The starting design is a 94-residue helical minibinder, modelled against a copper-binding protein from Piscinibacter.

Target sequence: MKRRLLLQSLGTAVAATAMSAGMAEPLPSDPLRGEIVKIDPERGTVELQHEPIPYLRLPGKRTVFRYHHPTVVLRVKAGDRVIFRADRFDGALVVTGPMIPLPR

Starting design: SLERFRELLLEAIDELYDVLEEAKREGIGDPEEIELGIEFAEVIRKNVEEEDDRFVLYEYYEIFRDYARSLLRQIGDPEIQRAFERMFEEIESQ

Predicted starting complex, target first:
């Protein structure tokens, strides 16, 4: 992708961004932010502190999630701020992909 | 080939980084979200460079693709969105 294409497109994007100001709810694939409280590899769970997640009906700040693949917690540890994705399957809350640790 | 997959993924990450830096400079989108996307691009680039397990690389690709789509929706430029979708198709064909 070329820088010229980006510059042309950003002019259009300003107008489009203003028109899409009403898009409120994150999609299930959209990134969530949180902080890892603890990881329990024996149970396959991670406890995260996070902002409310309306599409999961989570109003609280601290939730225990399951994960089904070791890659979810591969590069993270307790205390890390993370980008993650989560969804509900059959009543269980699940982190569905790798968590990405952020600096700070 | 796994090396071609990695190469194309790194190119897409670099392109996303460039798009986000320009959006930051032009004041497009939510500045906090754009800055977070830039930090993400820097971290995931390093993870992709260092990872030798192809299943982990495929999972890095999936989170990158999904997050890129979210950020590009915020920028709201259909031509940029289409360009990234073409890059995703090429990566997925490896």
């Amino acid at each position: 992708m070329k820088r010229r294409l980006l510059l042309q497109s950003l002019g259009t994007a300003v107008a489009a961004t203003a028109m899409s100001a009403g898009m409120a709810e994150p999609l299930p694939s959209d990134p969530l932010r949180g902080e890892i409280v603890k990881i329990d590899p024996e149970r396959g769970t991670v406890e995260l502190q996070h902002e409310p997640i309306p599409y999961l009906r989570l109003p609280g700040k601290r939730t225990v999630f399951r994960y089904h693949h070791p890659t979810v917690v591969l590069r993270v540890k307790a205390g890390d701020r993370v980008i993650f994705r989560a969804d509900r399957f059959d009543g269980a809350l699940v982190v569905t992909g790798p968590m990405i640790p952020l600096p700070r | 080939s796994l090396e071609r997959f990695r190469e194309l993924l790194l190119e897409a990450i670099d392109e996303l980084y460039d798009v986000l830096e320009e959006a930051k400079r032009e004041g497009i989108g939510d500045p906090e979200e754009i800055e977070l996307g830039i930090e993400f691009a820097e971290v995931i680039r390093k993870n992709v460079e260092e990872e030798d397990d192809r299943f982990v690389l495929y999972e890095y690709y999936e989170i990158f693709r999904d997050y890129a789509r979210s950020l590009l929706r915020q920028i709201g430029d259909p031509e940029i969105q289409r360009a990234f979708e073409r890059m995703f198709e090429e990566i997925e064909s490896q």

All structures and effects described here come from computer prediction, and none has been measured.

The binder lays its second and third helices across a set of target strands and loops. Binder Leu36, Phe40, Val43 and Ile63 cover a nonpolar patch that includes target Ile83, Ile100 and Leu102, while binder Tyr60 and Tyr67 rest on target Pro98 and Pro31, respectively. Salt bridges surround this patch: binder Glu33, Glu51 and Asp66 pair with target Arg33, Arg75 and Arg85, and binder Arg73 pairs with target Asp30. The binder's first and fourth helices meet the target's N-terminal segment around Leu6 and Leu10. Each candidate below carries one mutation in the binder and is compared with the best design so far.

The first candidate is Glu33→Asp, in helix 2, where the glutamate forms a salt bridge with target Arg33. The mutation is predicted to be tolerated. Aspartate keeps the bridge despite being one methylene shorter, probably because the long, flexible arginine can reach either carboxylate. With nothing gained, the starting design is retained.

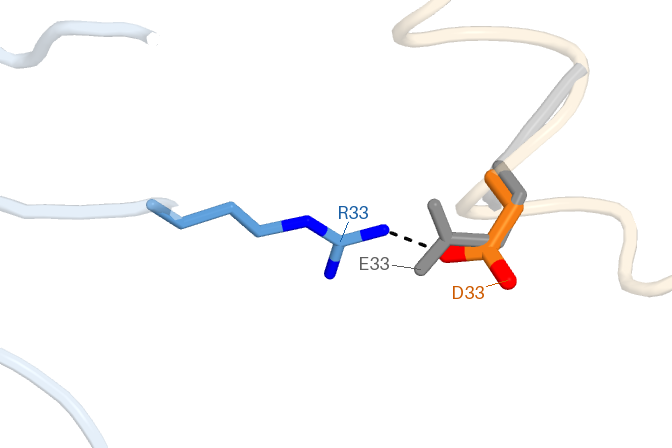
Glu33→Asp beside target Arg33, with the old side chain in gray, the new one in orange and target residues in blue. Dashes in these pictures mark polar contacts in a single prediction; a bond that most other predictions lack is treated as absent in the text.

Arg73→Lys changes the helix 3 residue that pairs with target Asp30. This is predicted to be damaging. No reliable placement of the binder emerges, so the lysine's contacts cannot be read. The charge is unchanged, which suggests that arginine's reach, or the ability of its guanidinium group to form paired hydrogen bonds with a carboxylate, matters here.

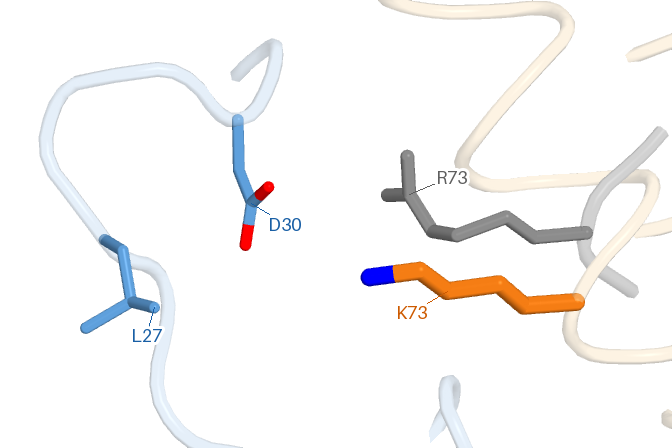
Arg73→Lys, shown with target Leu27 and Asp30.

In helix 2, Leu36→Glu replaces a side chain that lies against target Arg33, Ile83 and Leu102. The resulting candidate is predicted to be advantageous. Glu36 gives up Ile83 but stays against Arg33 and Leu102, and it takes over the salt bridge to Arg33 from binder Glu33. Binder Glu39 also comes into contact with target Pro103. Glutamate plausibly suits this border between nonpolar and charged surface because its methylenes can pack while its tip pairs with the arginine. Glu36 is carried forward.

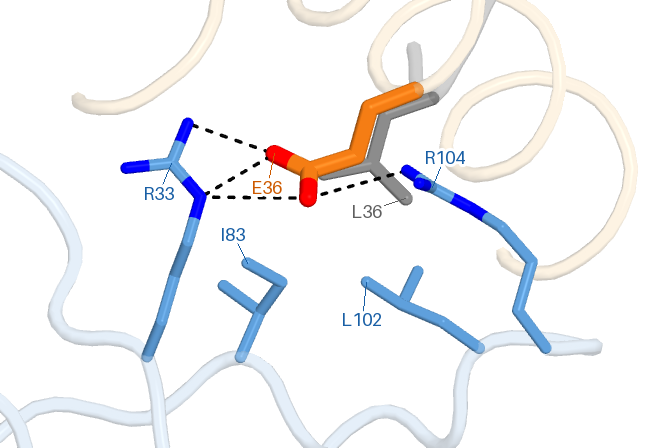
Leu36→Glu among target Arg33, Ile83, Leu102 and Arg104.

Arg73→Lys is now made in the Glu36 design, where the arginine still bridges to target Asp30. Here the mutation is predicted to be severely damaging. The lysine finds no consistent partner, the binder shifts on the target, and several contacts with target Leu10 and Ala13 disappear. Both backgrounds point to the same inference: a positive charge alone does not replace arginine in the pairing with Asp30.

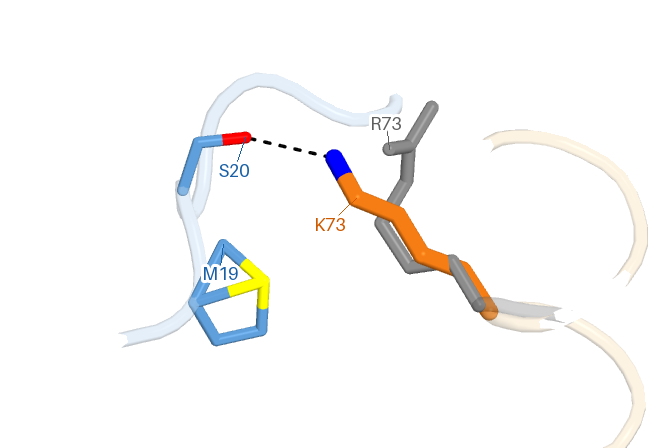
Arg73→Lys with the old binder laid onto the new pose, shown with target Met19 and Ser20.

The next candidate, Tyr67→Ala, removes a helix 3 ring that sits against target Pro31 and Ile83. The effect is predicted to be strongly damaging. Alanine only grazes Pro31 and no longer reaches Ile83. Aromatic rings pack well against proline, and a methyl group probably leaves much of this nonpolar surface uncovered.

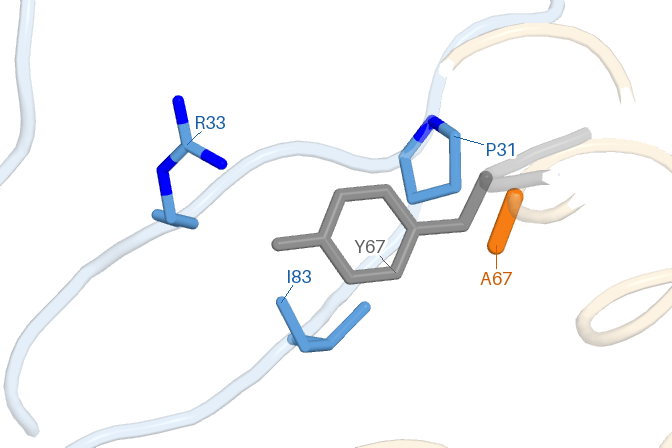
Tyr67→Ala near target Pro31, Arg33 and Ile83.

Glu36→Tyr exchanges the glutamate that touches target Leu102 and bridges to Arg33 for an aromatic residue. The exchange is predicted to be damaging. Tyrosine packs against the same two residues but cannot form the salt bridge, which reverts to binder Glu33, and binder Glu39 loses target Pro103. Since glutamate fares better than both leucine and tyrosine, the position seems to reward a negative charge next to Arg33 more than nonpolar bulk.

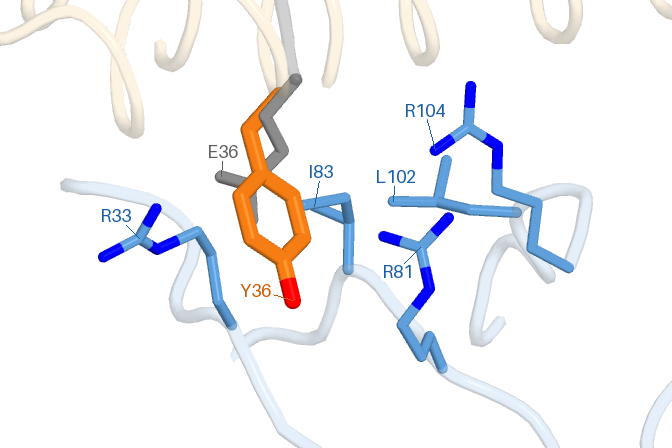
Glu36→Tyr, surrounded by target Arg33, Arg81, Ile83, Leu102 and Arg104.

Phe40→Met alters the helix 2 residue that rests on target Ile100. For this candidate the change is predicted to be severely damaging. The complex has no dependable pose, so no new contacts can be assigned. Methionine is also hydrophobic, but it is narrower and more flexible, and the broad, rigid ring may be needed to seat the helix on the target.

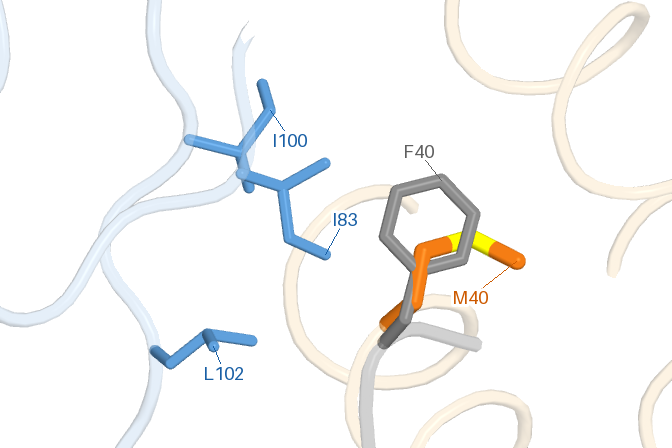
Phe40→Met, with target Ile83, Ile100 and Leu102.

In helix 1, Asp18→Tyr replaces a residue that forms a salt bridge with target Arg3 in the best design so far. The mutation is predicted to be damaging. Tyrosine lies against Arg3 without the charge pairing, and binder Asp77 loses a hydrogen bond to the backbone of target Leu10. Ring packing apparently does not make up for these polar interactions.

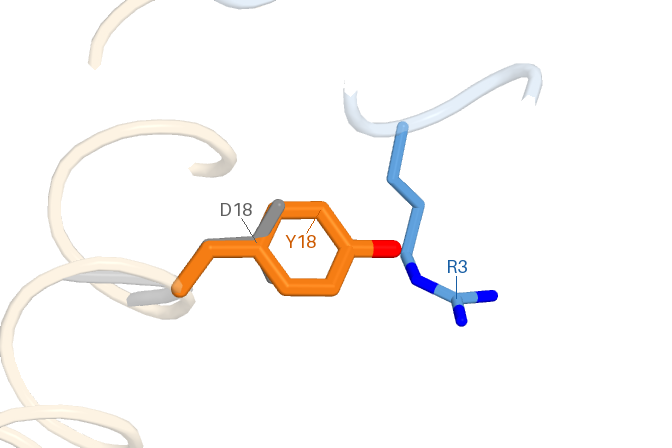
Asp18→Tyr beside target Arg3, with the old binder laid onto the new pose.

One helical turn away, Glu15→Asn changes a side chain that bridges to target Arg3 and packs against both Arg3 and Leu6. A damaging effect is predicted. Asparagine keeps the Leu6 contact but offers Arg3 only a neutral hydrogen bond, and binder Ile28 parts from target Val14. Losing the charge pair is a likely cause.

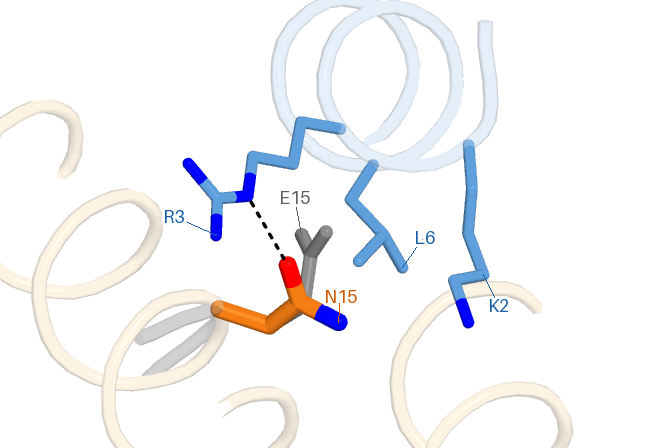
Glu15→Asn near target Lys2, Arg3 and Leu6.

Glu15→Ile puts a branched, nonpolar side chain in place of the same glutamate, with its contacts to target Arg3 and Leu6. This candidate's mutation is also predicted to be damaging. Isoleucine touches only Arg3, and a new hydrogen bond from binder Glu79 to target Ser9 does not compensate. Both replacements remove the salt bridge, which appears to be useful while Arg3 lies within reach.

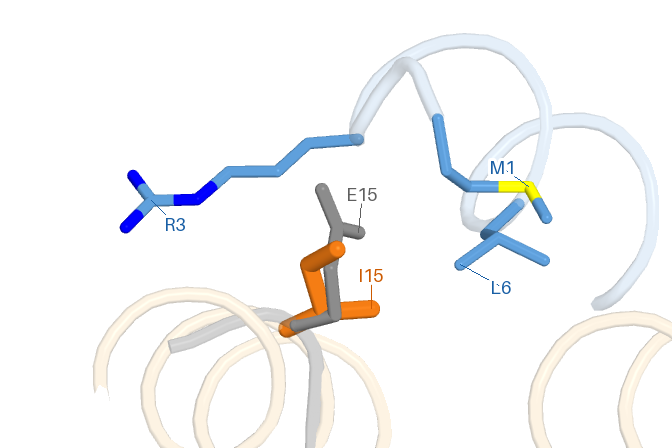
Glu15→Ile, shown with target Met1, Arg3 and Leu6.

Tyr67→Glu places an acid where the ring covers target Pro31 and Ile83. It is predicted to be damaging. Glutamate keeps Pro31 and gains a salt bridge with target Arg33, but it loses Ile83, and binder Glu36 stops packing against Arg33. Glutamate costs less than alanine did, yet neither matches tyrosine, probably because neither spans the surface from Pro31 to Ile83.

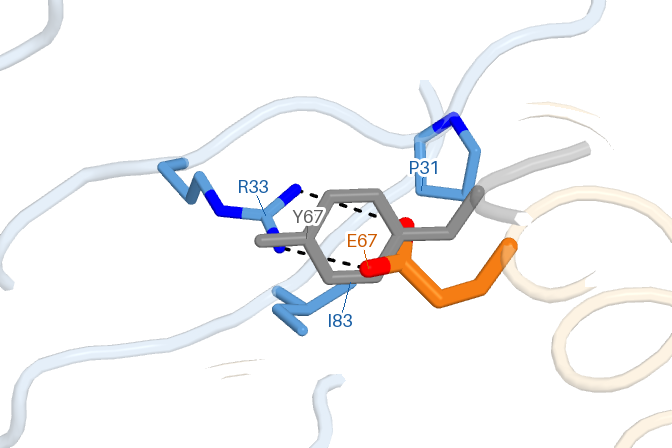
Tyr67→Glu among target Pro31, Arg33 and Ile83.

Toward the end of helix 2, Asn47→Glu changes a residue that lies against target Arg75. The mutation is predicted to be damaging. The glutamate does form a salt bridge with Arg75, while elsewhere binder Ile63 loses target Arg85 and binder Asp77 loses its hydrogen bond to target Leu10. These contacts do not clearly explain the result, although placing a carboxylate close to nonpolar target Ile100 may cost more than the bridge returns.

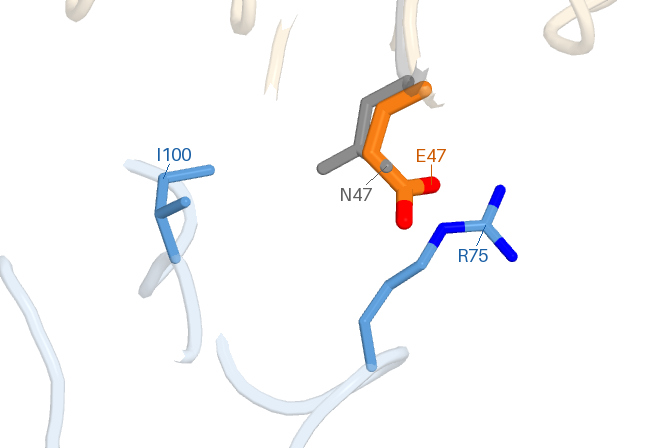
Asn47→Glu, with target Arg75 and Ile100.

Asn47→Phe substitutes an aromatic ring for the same asparagine next to target Arg75. This is predicted to be highly advantageous. The ring keeps Arg75 and extends to target Ile100 and Pro101, and binder Phe40 picks up target Ile83. Binder Asp77 and Ile80 lose contacts with the target's N-terminal segment, evidently an affordable loss. Phenylalanine probably succeeds by enlarging the buried nonpolar patch, which neither asparagine nor glutamate can do. The candidate, with Glu36 and Phe47, becomes the best design so far.

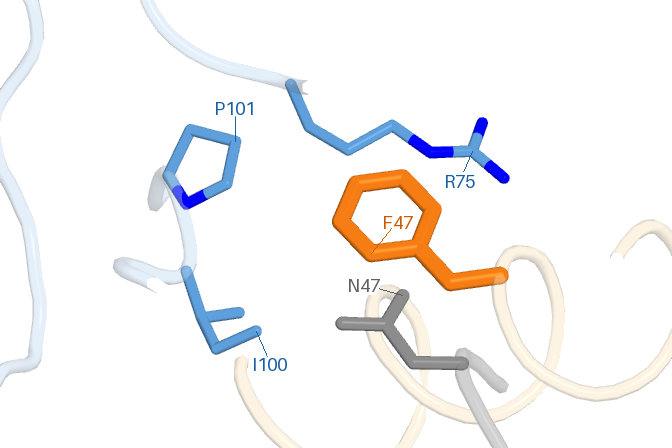
Asn47→Phe beside target Arg75, Ile100 and Pro101.

Tyr60→Gln replaces a helix 3 residue that hydrogen-bonds to target Arg75 and packs against Pro98 and Ile100. The prediction is that this is damaging. Glutamine makes only a glancing contact with Pro98, and the binder moves, with its Asp18 regaining a salt bridge to target Arg3. Tyrosine seems suited to this site because one side chain supplies both a packing ring and a hydrogen-bonding hydroxyl.

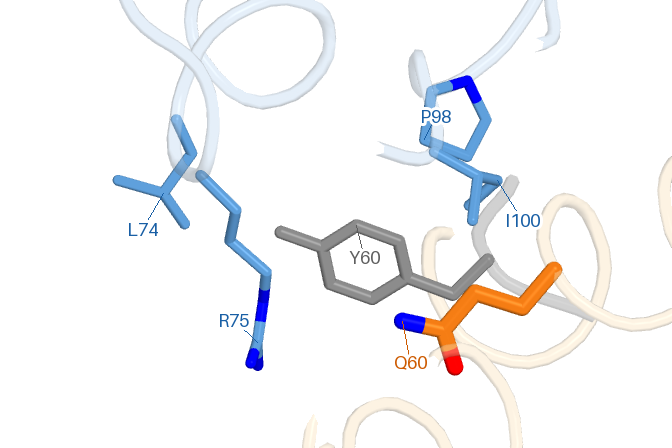
Tyr60→Gln, shown with target Leu74, Arg75, Pro98 and Ile100.

Glu15→Arg reverses the charge of a residue that, in the current best design, has no consistent contact with the target. The reversal is predicted to be tolerated. Arginine touches target Leu10 in a shifted pose, without a net gain, and is not kept. The contrast with asparagine and isoleucine probably reflects the background: Glu15 then had a salt bridge to lose, and now it has none.

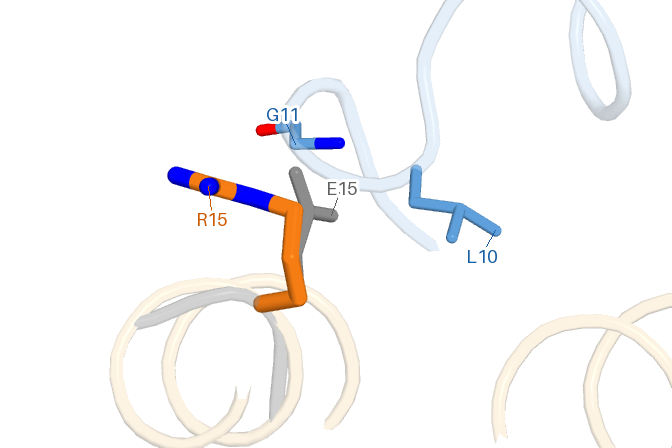
Glu15→Arg near target Leu10 and Gly11, with the old binder laid onto the new pose.

Phe55→Tyr adds a hydroxyl to a helix 3 ring that rests against target His69. This mutation is predicted to be tolerated as well. The pose shifts and tyrosine only brushes His69, suggesting that this peripheral contact contributes little. Phe55 stays.

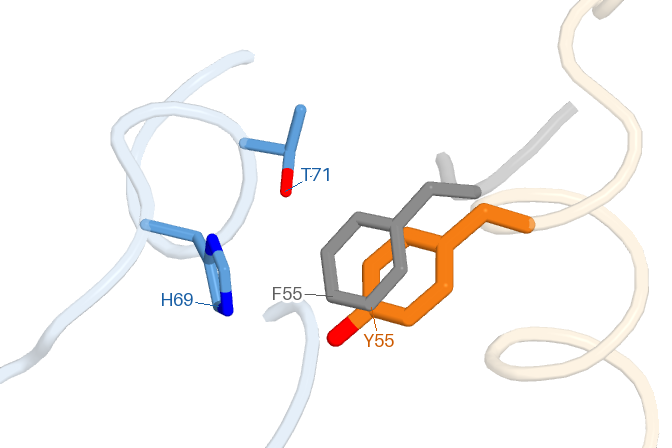
Phe55→Tyr, with target His69 and Thr71.

Farther along helix 3, Ser70→Met lengthens a side chain that only just reaches target Asp30 and Pro31. The change is predicted to be advantageous. Methionine packs against both residues, the binder adjusts its position, and binder Asp66 gains a contact with Pro31. The longer, flexible side chain probably fills space that serine left open against this loop. Met70 is carried forward with Glu36 and Phe47.

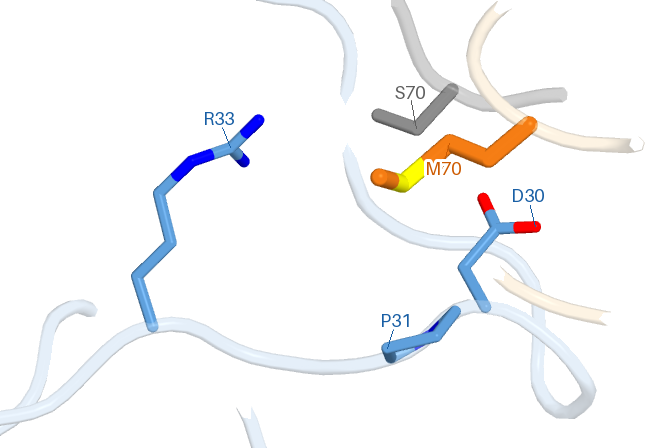
Ser70→Met beside target Asp30, Pro31 and Arg33.

Asp66→Leu replaces the helix 3 aspartate that touches target Pro31 and bridges to Arg85. The candidate's mutation is predicted to be tolerated. Leucine packs against both residues, and a salt bridge appears between binder Glu51 and target Arg75. These gains may roughly offset the lost charge pair, and Asp66 is retained.

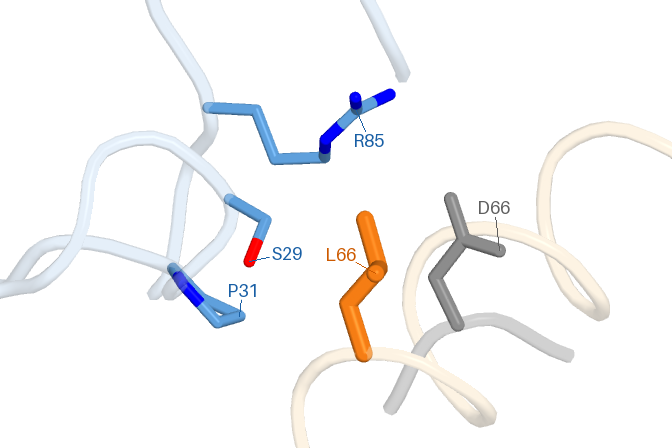
Asp66→Leu, shown with target Ser29, Pro31 and Arg85.

The best design overall combines Leu36→Glu, Asn47→Phe and Ser70→Met. It is predicted to be a large improvement on the starting design, and its interface is modelled with confidence.

Final design: SLERFRELLLEAIDELYDVLEEAKREGIGDPEEIEEGIEFAEVIRKFVEEEDDRFVLYEYYEIFRDYARMLLRQIGDPEIQRAFERMFEEIESQ

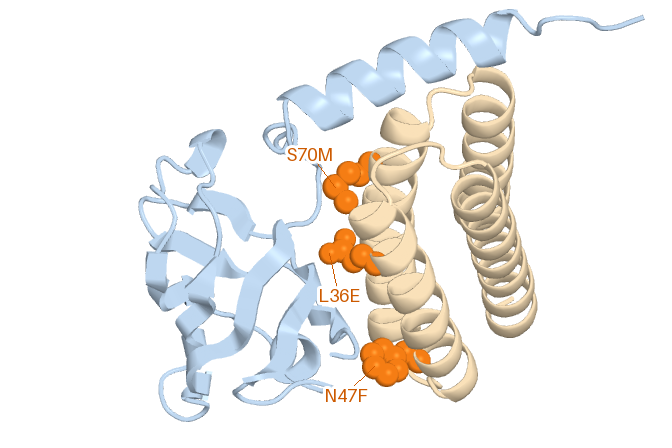
The whole final complex, with the target in pale blue, the binder in pale orange and the side chains that differ from the start as orange spheres.

Against this target, the predictions favor a continuous nonpolar surface on binder helices 2 and 3. Its center is target Ile100, covered by binder Phe40, Val43, Ile44, Phe47, Tyr60 and Ile63. Aromatic side chains are preferred at binder positions 40, 47, 60 and 67, with the Tyr60 hydroxyl reaching target Arg75 and the Tyr67 ring spanning target Pro31 and Ile83. Position 70 benefits from a long nonpolar side chain, methionine, against target Asp30 and Pro31. At the rim, the favored charges are glutamate at 36, facing target Arg33, and arginine at 73, facing target Asp30. Position 66 accepts either aspartate or leucine, and the helix 1 contacts with the target's N-terminal segment, useful in an earlier design, are absent from the final interface.

The predictions argue against replacing the central rings with smaller or more flexible side chains, against lysine at 73, and against giving up the charge at 36. They also discourage acids at 47 and 67, where a ring covering nonpolar surface fares better than a new salt bridge to a nearby target arginine.